User: The target is a carboxymuconolactone decarboxylase family protein from an unclassified Mycobacterium: MARLPYPPRDTMPVETADLLNGLPRNNITEMLAHAHPLAGPFLRMAQAQFTALELSDRQRELVILAVSGLVECDYEYVQHVPIFASVGIDADLRDRVRGGDFDAPGDPGERALLAFVAAVVRAPRMTDEVFATTRRYLTDRQIVEMLQLVGFYWGVGRMSTMLELELDVPEGLESITAVATMDR
The starting minibinder is: NKEEAIEDFEELREFMKDKVEEALEKFEDEDIDPDSEEGQELMEEVYGEMWKEFMKFVRKHRKFDDEDFKAKIFSKLRKAFKKQTDILLEVKDQ

This is the structural model for those sequences.
């Protein structure tokens, strides 16, 4: 049971209520509506992550997977399991990265990506060596995309764990497909 | 253009339908328990394959200038995706 009540529709502006009513129920966005000015921007940020990044789908999913393990968040992990498979993250790699084995990928660029994620989550600064290694594999744009992804999913993770959100009912990616195709 | 988007939508709808039908046949032919680890993996594989093609469509057509047409075809896509996931999920109700 979540540590805060989910806000009733009459506690938020009509435009926030309409936004949520136009999407399948998603506990993270229901709870975020306490801070209703953030709901639309949050959803548009999520949409851009799935539709418009230079990072590949596999890179994005590796970031999400690693963050979910580092912040101990089941919420986003469970929702992404079928997406992990679709980008070639098999069950062994998934379980190892989830568990903190960031040397598990055979590709050195992916190991550098995961080392970068760990460095970002664990401390405010990284060593010159980690940063230089990252720059060998990622463009300037991709590095900034990485920082935004890590921050976003860290934030989702902490909302989920600090407020003890219930997992959403598994409905075959309905929430994610709705976000990817929503009107702006 | 609109004709291309409609053709792409029809192809994707057929792809999703075929993937779900193939999975349902596999559940039956191999007597796979939908609630088993094997059954959950098959479900996840089908969702993932449909999601991959769903996102290809979205990325290809998201910049369409006609807002009304875009909204309509994305709405049809969401409904088609949900229809197929609902059909697949019904294997657990049996």
Where do they meet?

Model: The binder's second and third helices lie against a mostly helical target surface, including F50, V81 to I83, and L173 to T181. All structures and binding outcomes here are computed, not measured. Each design changes a binder residue in the template, the best sequence so far.

User: D68, in helix 3, has no steady target contact. Is D68K predicted to gain affinity?

Model: No, predicted affinity is about the same. Lysine makes no lasting contact either, which probably explains why reversing the charge matters little.

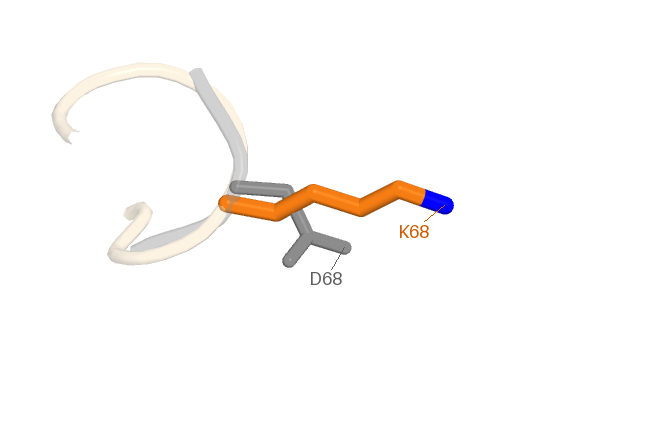
D68K has no target residue near enough to draw; close-ups show old side chains in gray, new ones in orange and target residues in blue. Throughout, dashed lines are the polar contacts of just the one model drawn; the discussion ignores those that don't recur across predictions.

User: K82, in helix 3, rests against target E174. Would you label K82P a predicted gain, loss or neutral?

Model: A large loss, with no reliable binding arrangement predicted. Proline lacks a backbone hydrogen-bond donor and probably disrupts the helix.

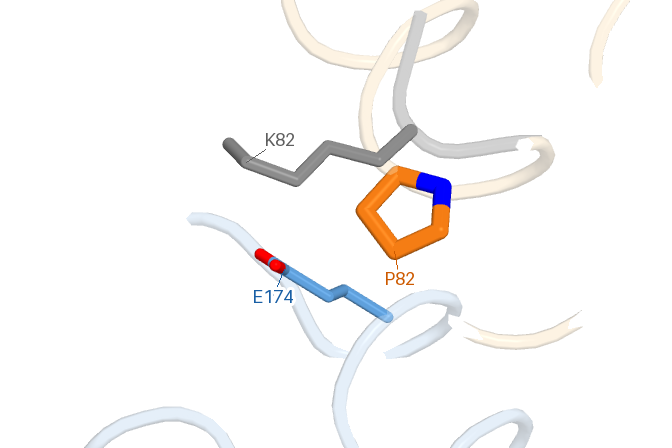
K82P with target E174.

User: R78, in helix 3, touches target A178 and T181 and hydrogen-bonds to T181, including its backbone. Imagine only R78K differs. How does affinity compare?

Model: It is predicted to be far lower. Lysine touches T181 without hydrogen bonds, and binder Y47 loses target G172. This template may depend on arginine's longer reach and branched, hydrogen-bonding tip.

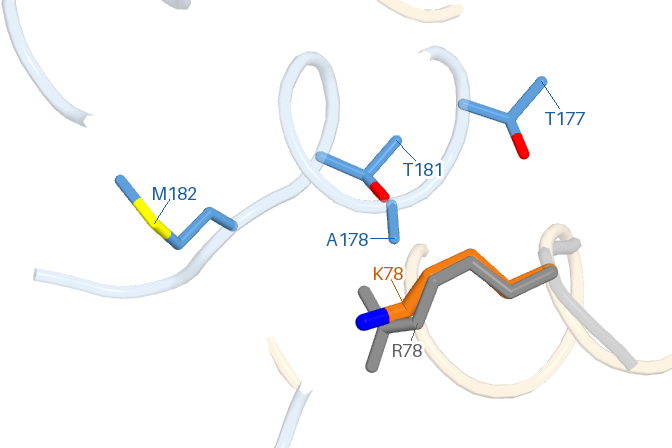
R78K with target T177, A178, T181 and M182.

User: E44, in helix 2, lies against target V81 and P82. Does E44V improve affinity?

Model: Yes, predicted affinity improves, and this becomes the template. Valine touches only target V81, but a nonpolar side chain probably suits that neighbor better than a charged one.

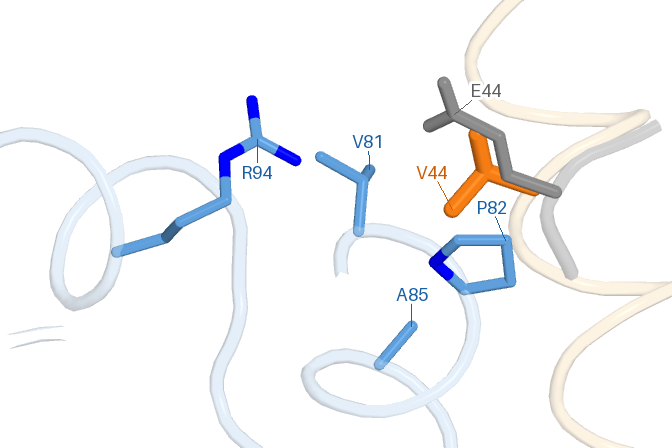
E44V with target V81, P82, A85 and R94.

User: F54, in helix 2, covers target T177 and T181. Is F54N a gain, loss or neutral?

Model: A large predicted loss. Asparagine only grazes target T177, and binder M55 loses target F50. New contacts elsewhere do not compensate, probably because the small polar amide cannot cover the threonines' methyl groups as the ring does.

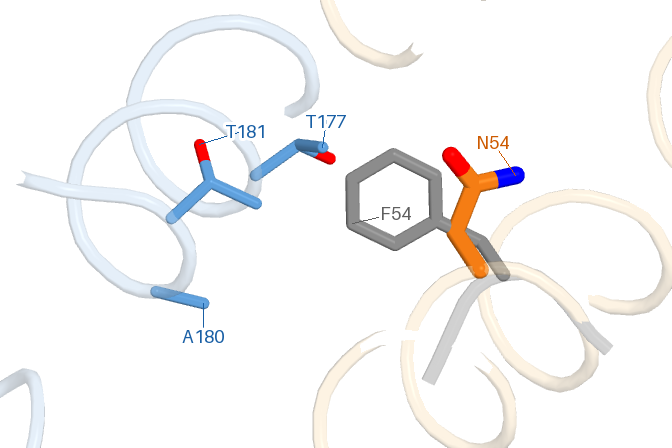
F54N with target T177, A180 and T181.

User: W51, in helix 2, sits among target F50, I83, L173, I176 and T177. How would a version with W51F compare?

Model: Its predicted affinity is higher, so W51F joins E44V in the template. Phenylalanine keeps those contacts and adds target S86. The smaller, wholly nonpolar ring seems to fit this hydrophobic pocket better.

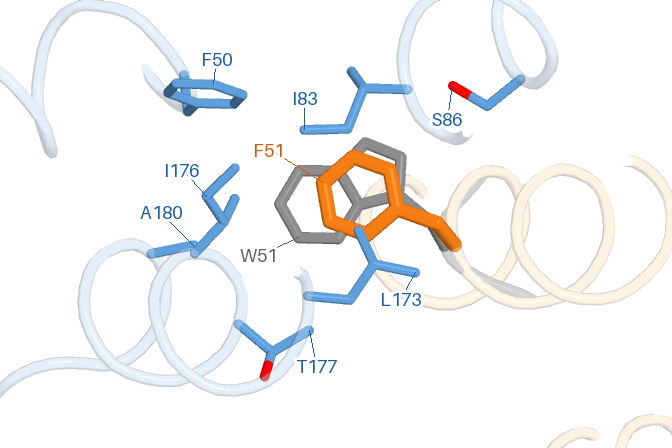
W51F with target F50, I83, S86, L173, I176, T177 and A180.

User: With F51 now in that pocket, is F51Y a gain in affinity?

Model: No, predicted affinity falls. Tyrosine loses target F50 and S86, and binder V58 loses target T181. The added hydroxyl may be hard to bury, displacing the ring.

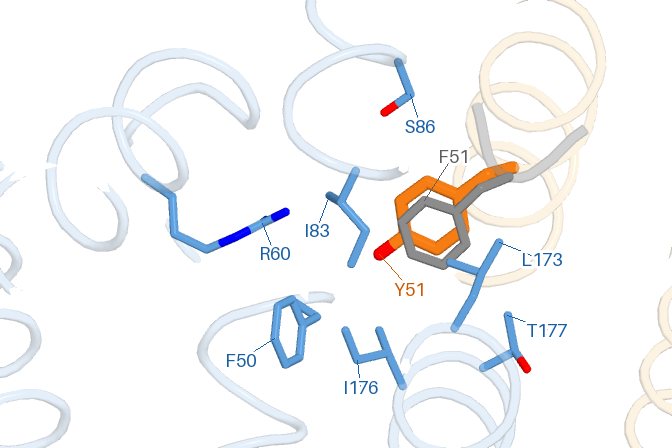
F51Y with target F50, R60, I83, S86, L173, I176 and T177.

User: Y47, in helix 2, now touches target P82 and L173. What label does Y47K get?

Model: A predicted gain, and it is carried forward. Lysine touches the same residues, while binder R78 loses its packing against target T181 and its hydrogen bond to that backbone. These contacts do not explain the improvement.

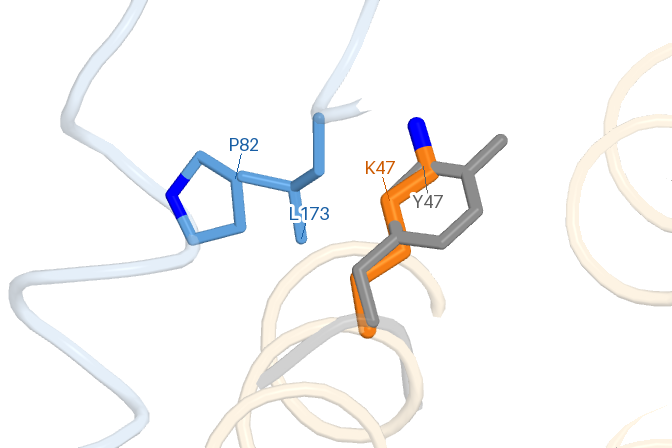
Y47K with target P82 and L173.

User: R62, in a loop, touches target T51. Suppose only R62S differs from the template?

Model: Predicted affinity is comparable. Serine has no steady target contact, suggesting that this loop contact contributes little.

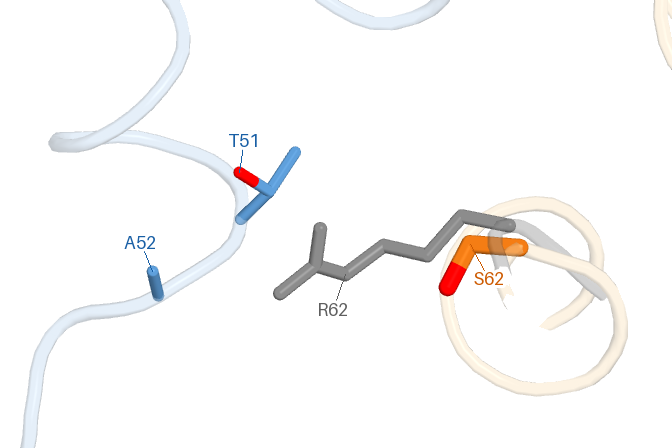
R62S with target T51 and A52.

User: F74, in helix 3, leans on target T181. Does F74M raise affinity?

Model: No, the prediction is roughly unchanged. Methionine keeps the contact, and binder R78 recovers its packing and backbone hydrogen bond with target T181. A flexible nonpolar chain apparently serves as well as a ring.

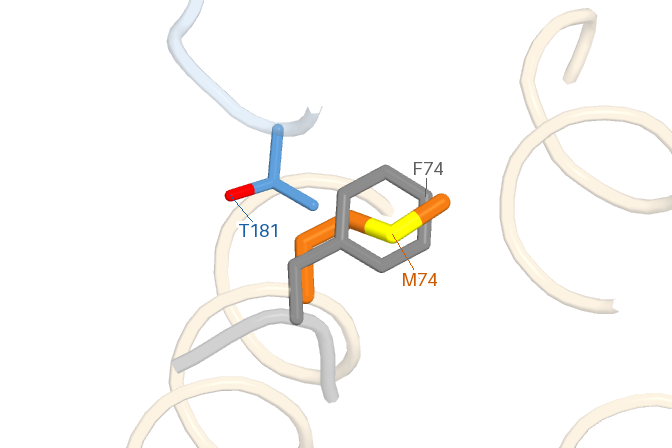
F74M with target T181.

User: F81, in helix 3, meets target L173 and T177. Is F81I a gain, loss or neutral?

Model: Neutral, as predicted. Isoleucine reaches both, so hydrophobic character probably matters more than aromaticity.

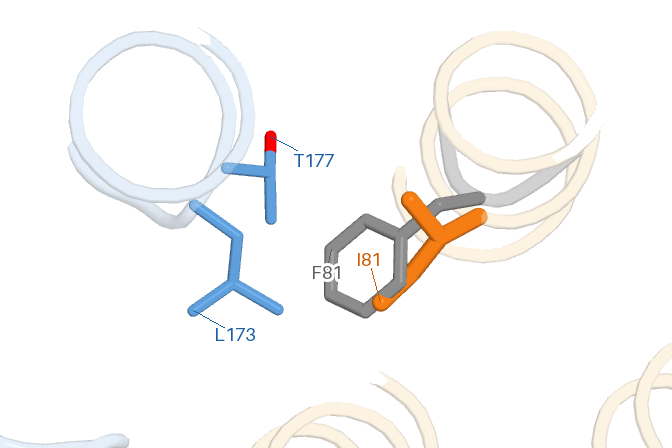
F81I with target L173 and T177.

User: K47 lies along target P82 and L173. Imagine K47L in its place.

Model: Expected affinity is similar. Leucine touches only target P82, and binder E41 loses its salt bridge to target R94, while binder R78 regains its lost T181 contacts. Lysine's charge thus seems unnecessary.

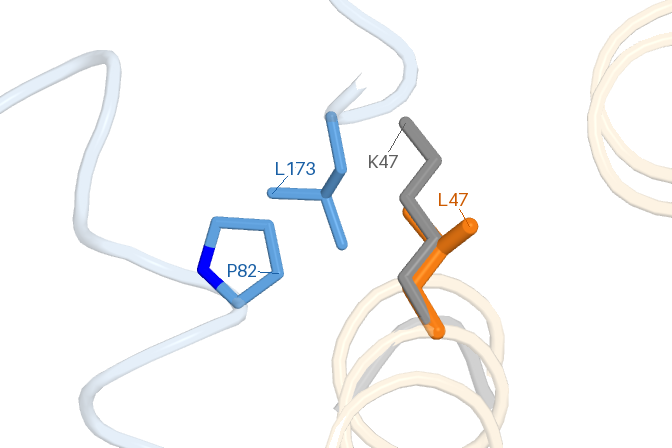
K47L with target P82 and L173.

User: M55, in helix 2, contacts target F50 and A180. Is M55R an affinity gain?

Model: No, it lowers predicted affinity. Arginine forms a salt bridge with target D57 and a hydrogen bond with target S86, but approaches the positive target R60. It abandons methionine's contacts, and binder F51 also loses target F50. Lost nonpolar packing and charge repulsion probably outweigh the new bonds.

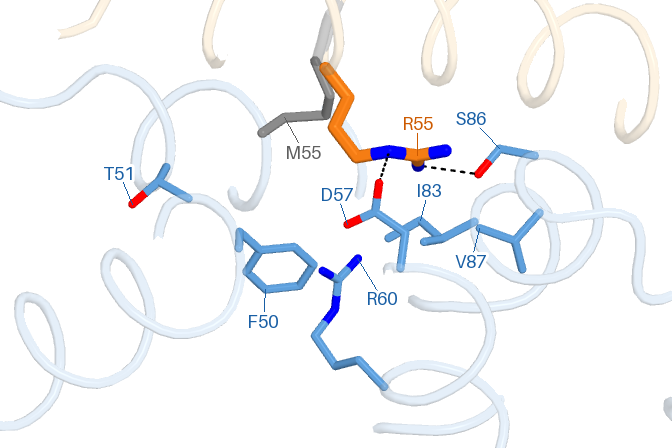
M55R with target F50, T51, D57, R60, I83, S86 and V87.

User: Back at F81, against target L173 and T177, how would you label F81M?

Model: Predicted neutral. Methionine keeps only target L173, suggesting that this position tolerates various nonpolar shapes.

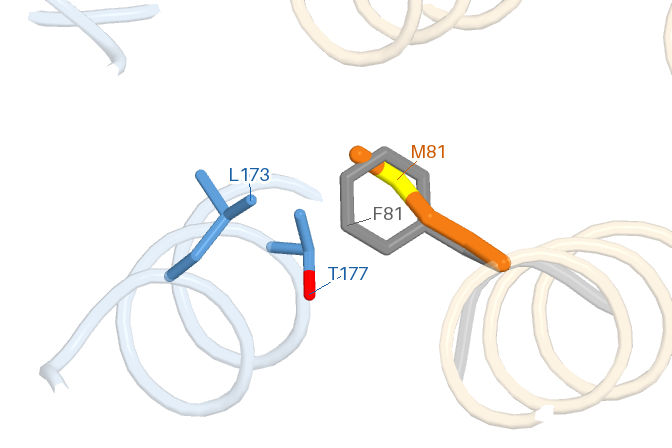
F81M with target L173 and T177.

User: R59, in helix 2, hydrogen-bonds to the backbone of target F50 and forms a salt bridge with target D57. How would R59K compare?

Model: Modelled affinity is about equal. Lysine loses the hydrogen bond but keeps the salt bridge, and binder K52 picks up target S86. A positive charge may be enough here.

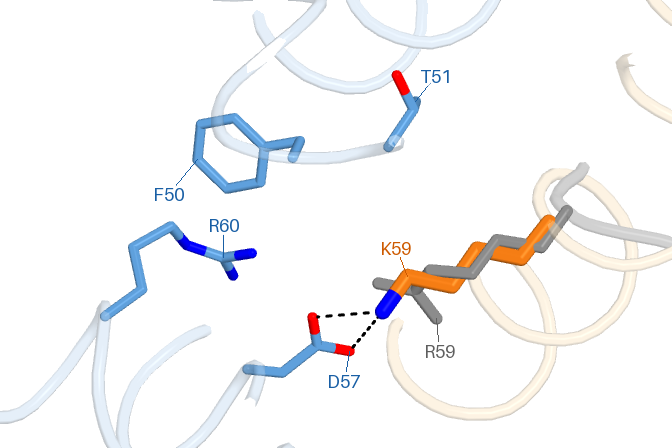
R59K with target F50, T51, D57 and R60.

User: V44 rests on target V81. Does V44I increase affinity?

Model: No, computed affinity holds about level. Isoleucine makes the same contact, so its extra carbon apparently adds little.

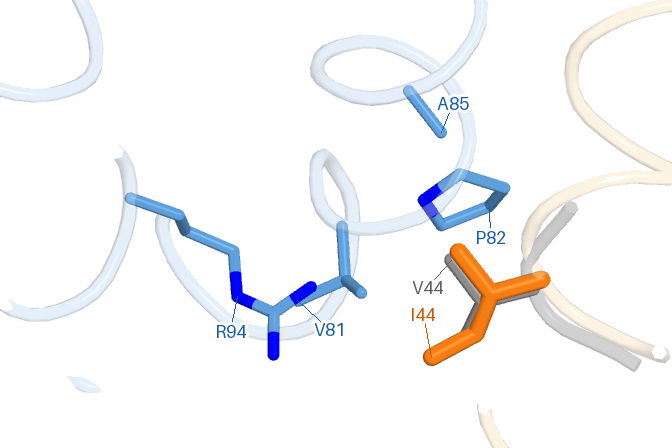
V44I with target V81, P82, A85 and R94.

User: In the present template, R78 touches target A178 and hydrogen-bonds to target T181. Is R78K here a gain, loss or neutral?

Model: Neutral this time, by prediction. Lysine again touches target T181 without a hydrogen bond, and binder V58 loses that residue. Arginine has less to lose here, and the improved helix 2 may compensate. Either way, a change's effect can depend on its template.

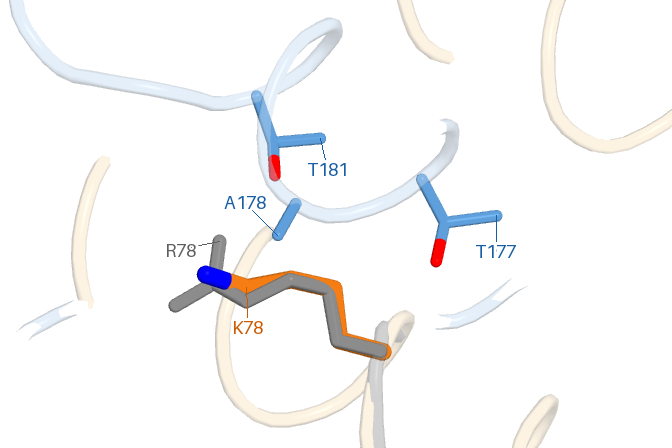
R78K with target T177, A178 and T181.

User: L89, in helix 3, touches target P170. What about a version differing only by L89E?

Model: Predicted affinity is comparable. Glutamate makes no steady contact, while binder R78 regains packing against target T181. The leucine contact seems dispensable.

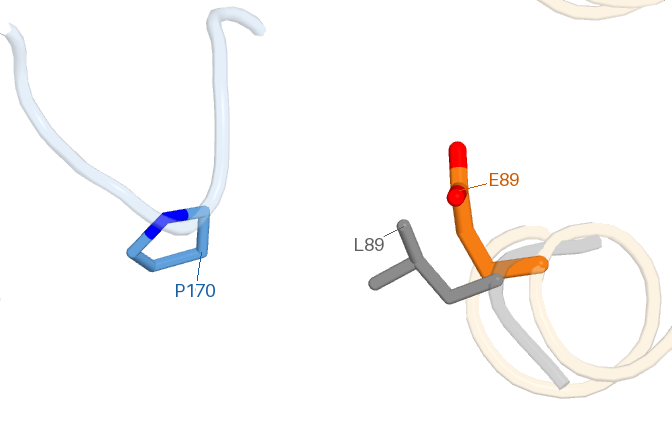
L89E with target P170.

User: Which design is best overall?

Model: E44V+Y47K+W51F, which is predicted to bind far better than the start, with a confidently modelled interface. Its sequence is: NKEEAIEDFEELREFMKDKVEEALEKFEDEDIDPDSEEGQELMVEVKGEMFKEFMKFVRKHRKFDDEDFKAKIFSKLRKAFKKQTDILLEVKDQ

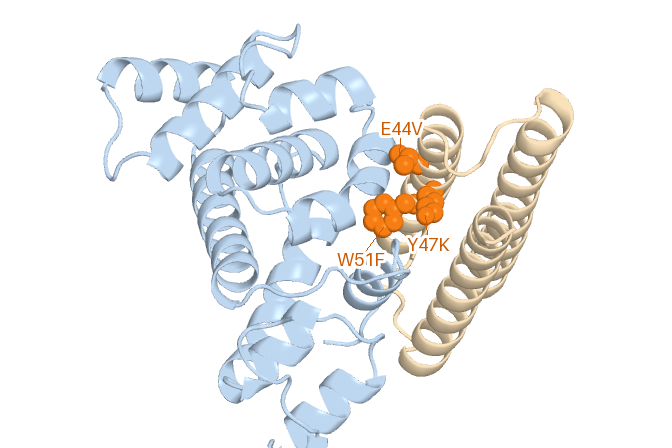
The final complex, with the target pale blue, the binder pale orange and side chains that differ from the start as orange spheres.

User: What does this target want from a binder?

Model: The predictions favor a nonpolar core on helix 2. Binder position 51 does best with phenylalanine, in the pocket around target F50, I83, L173 and I176. Binder F54 covers target T177 and T181, binder M55 meets target F50 and A180, and valine or isoleucine at binder 44 suits target V81.

Around that core, the binder has more freedom. Lysine or leucine serves at 47, positions 74 and 81 accept other nonpolar residues, and either arginine or lysine at 59 pairs with target D57. Arginine is the safer choice at 78, while the contacts at 62 and 89 appear optional.

The predictions disfavor proline at 82 in helix 3, and polar groups in the binder's core: tyrosine at 51, asparagine at 54, and arginine at 55, even though it gains a salt bridge.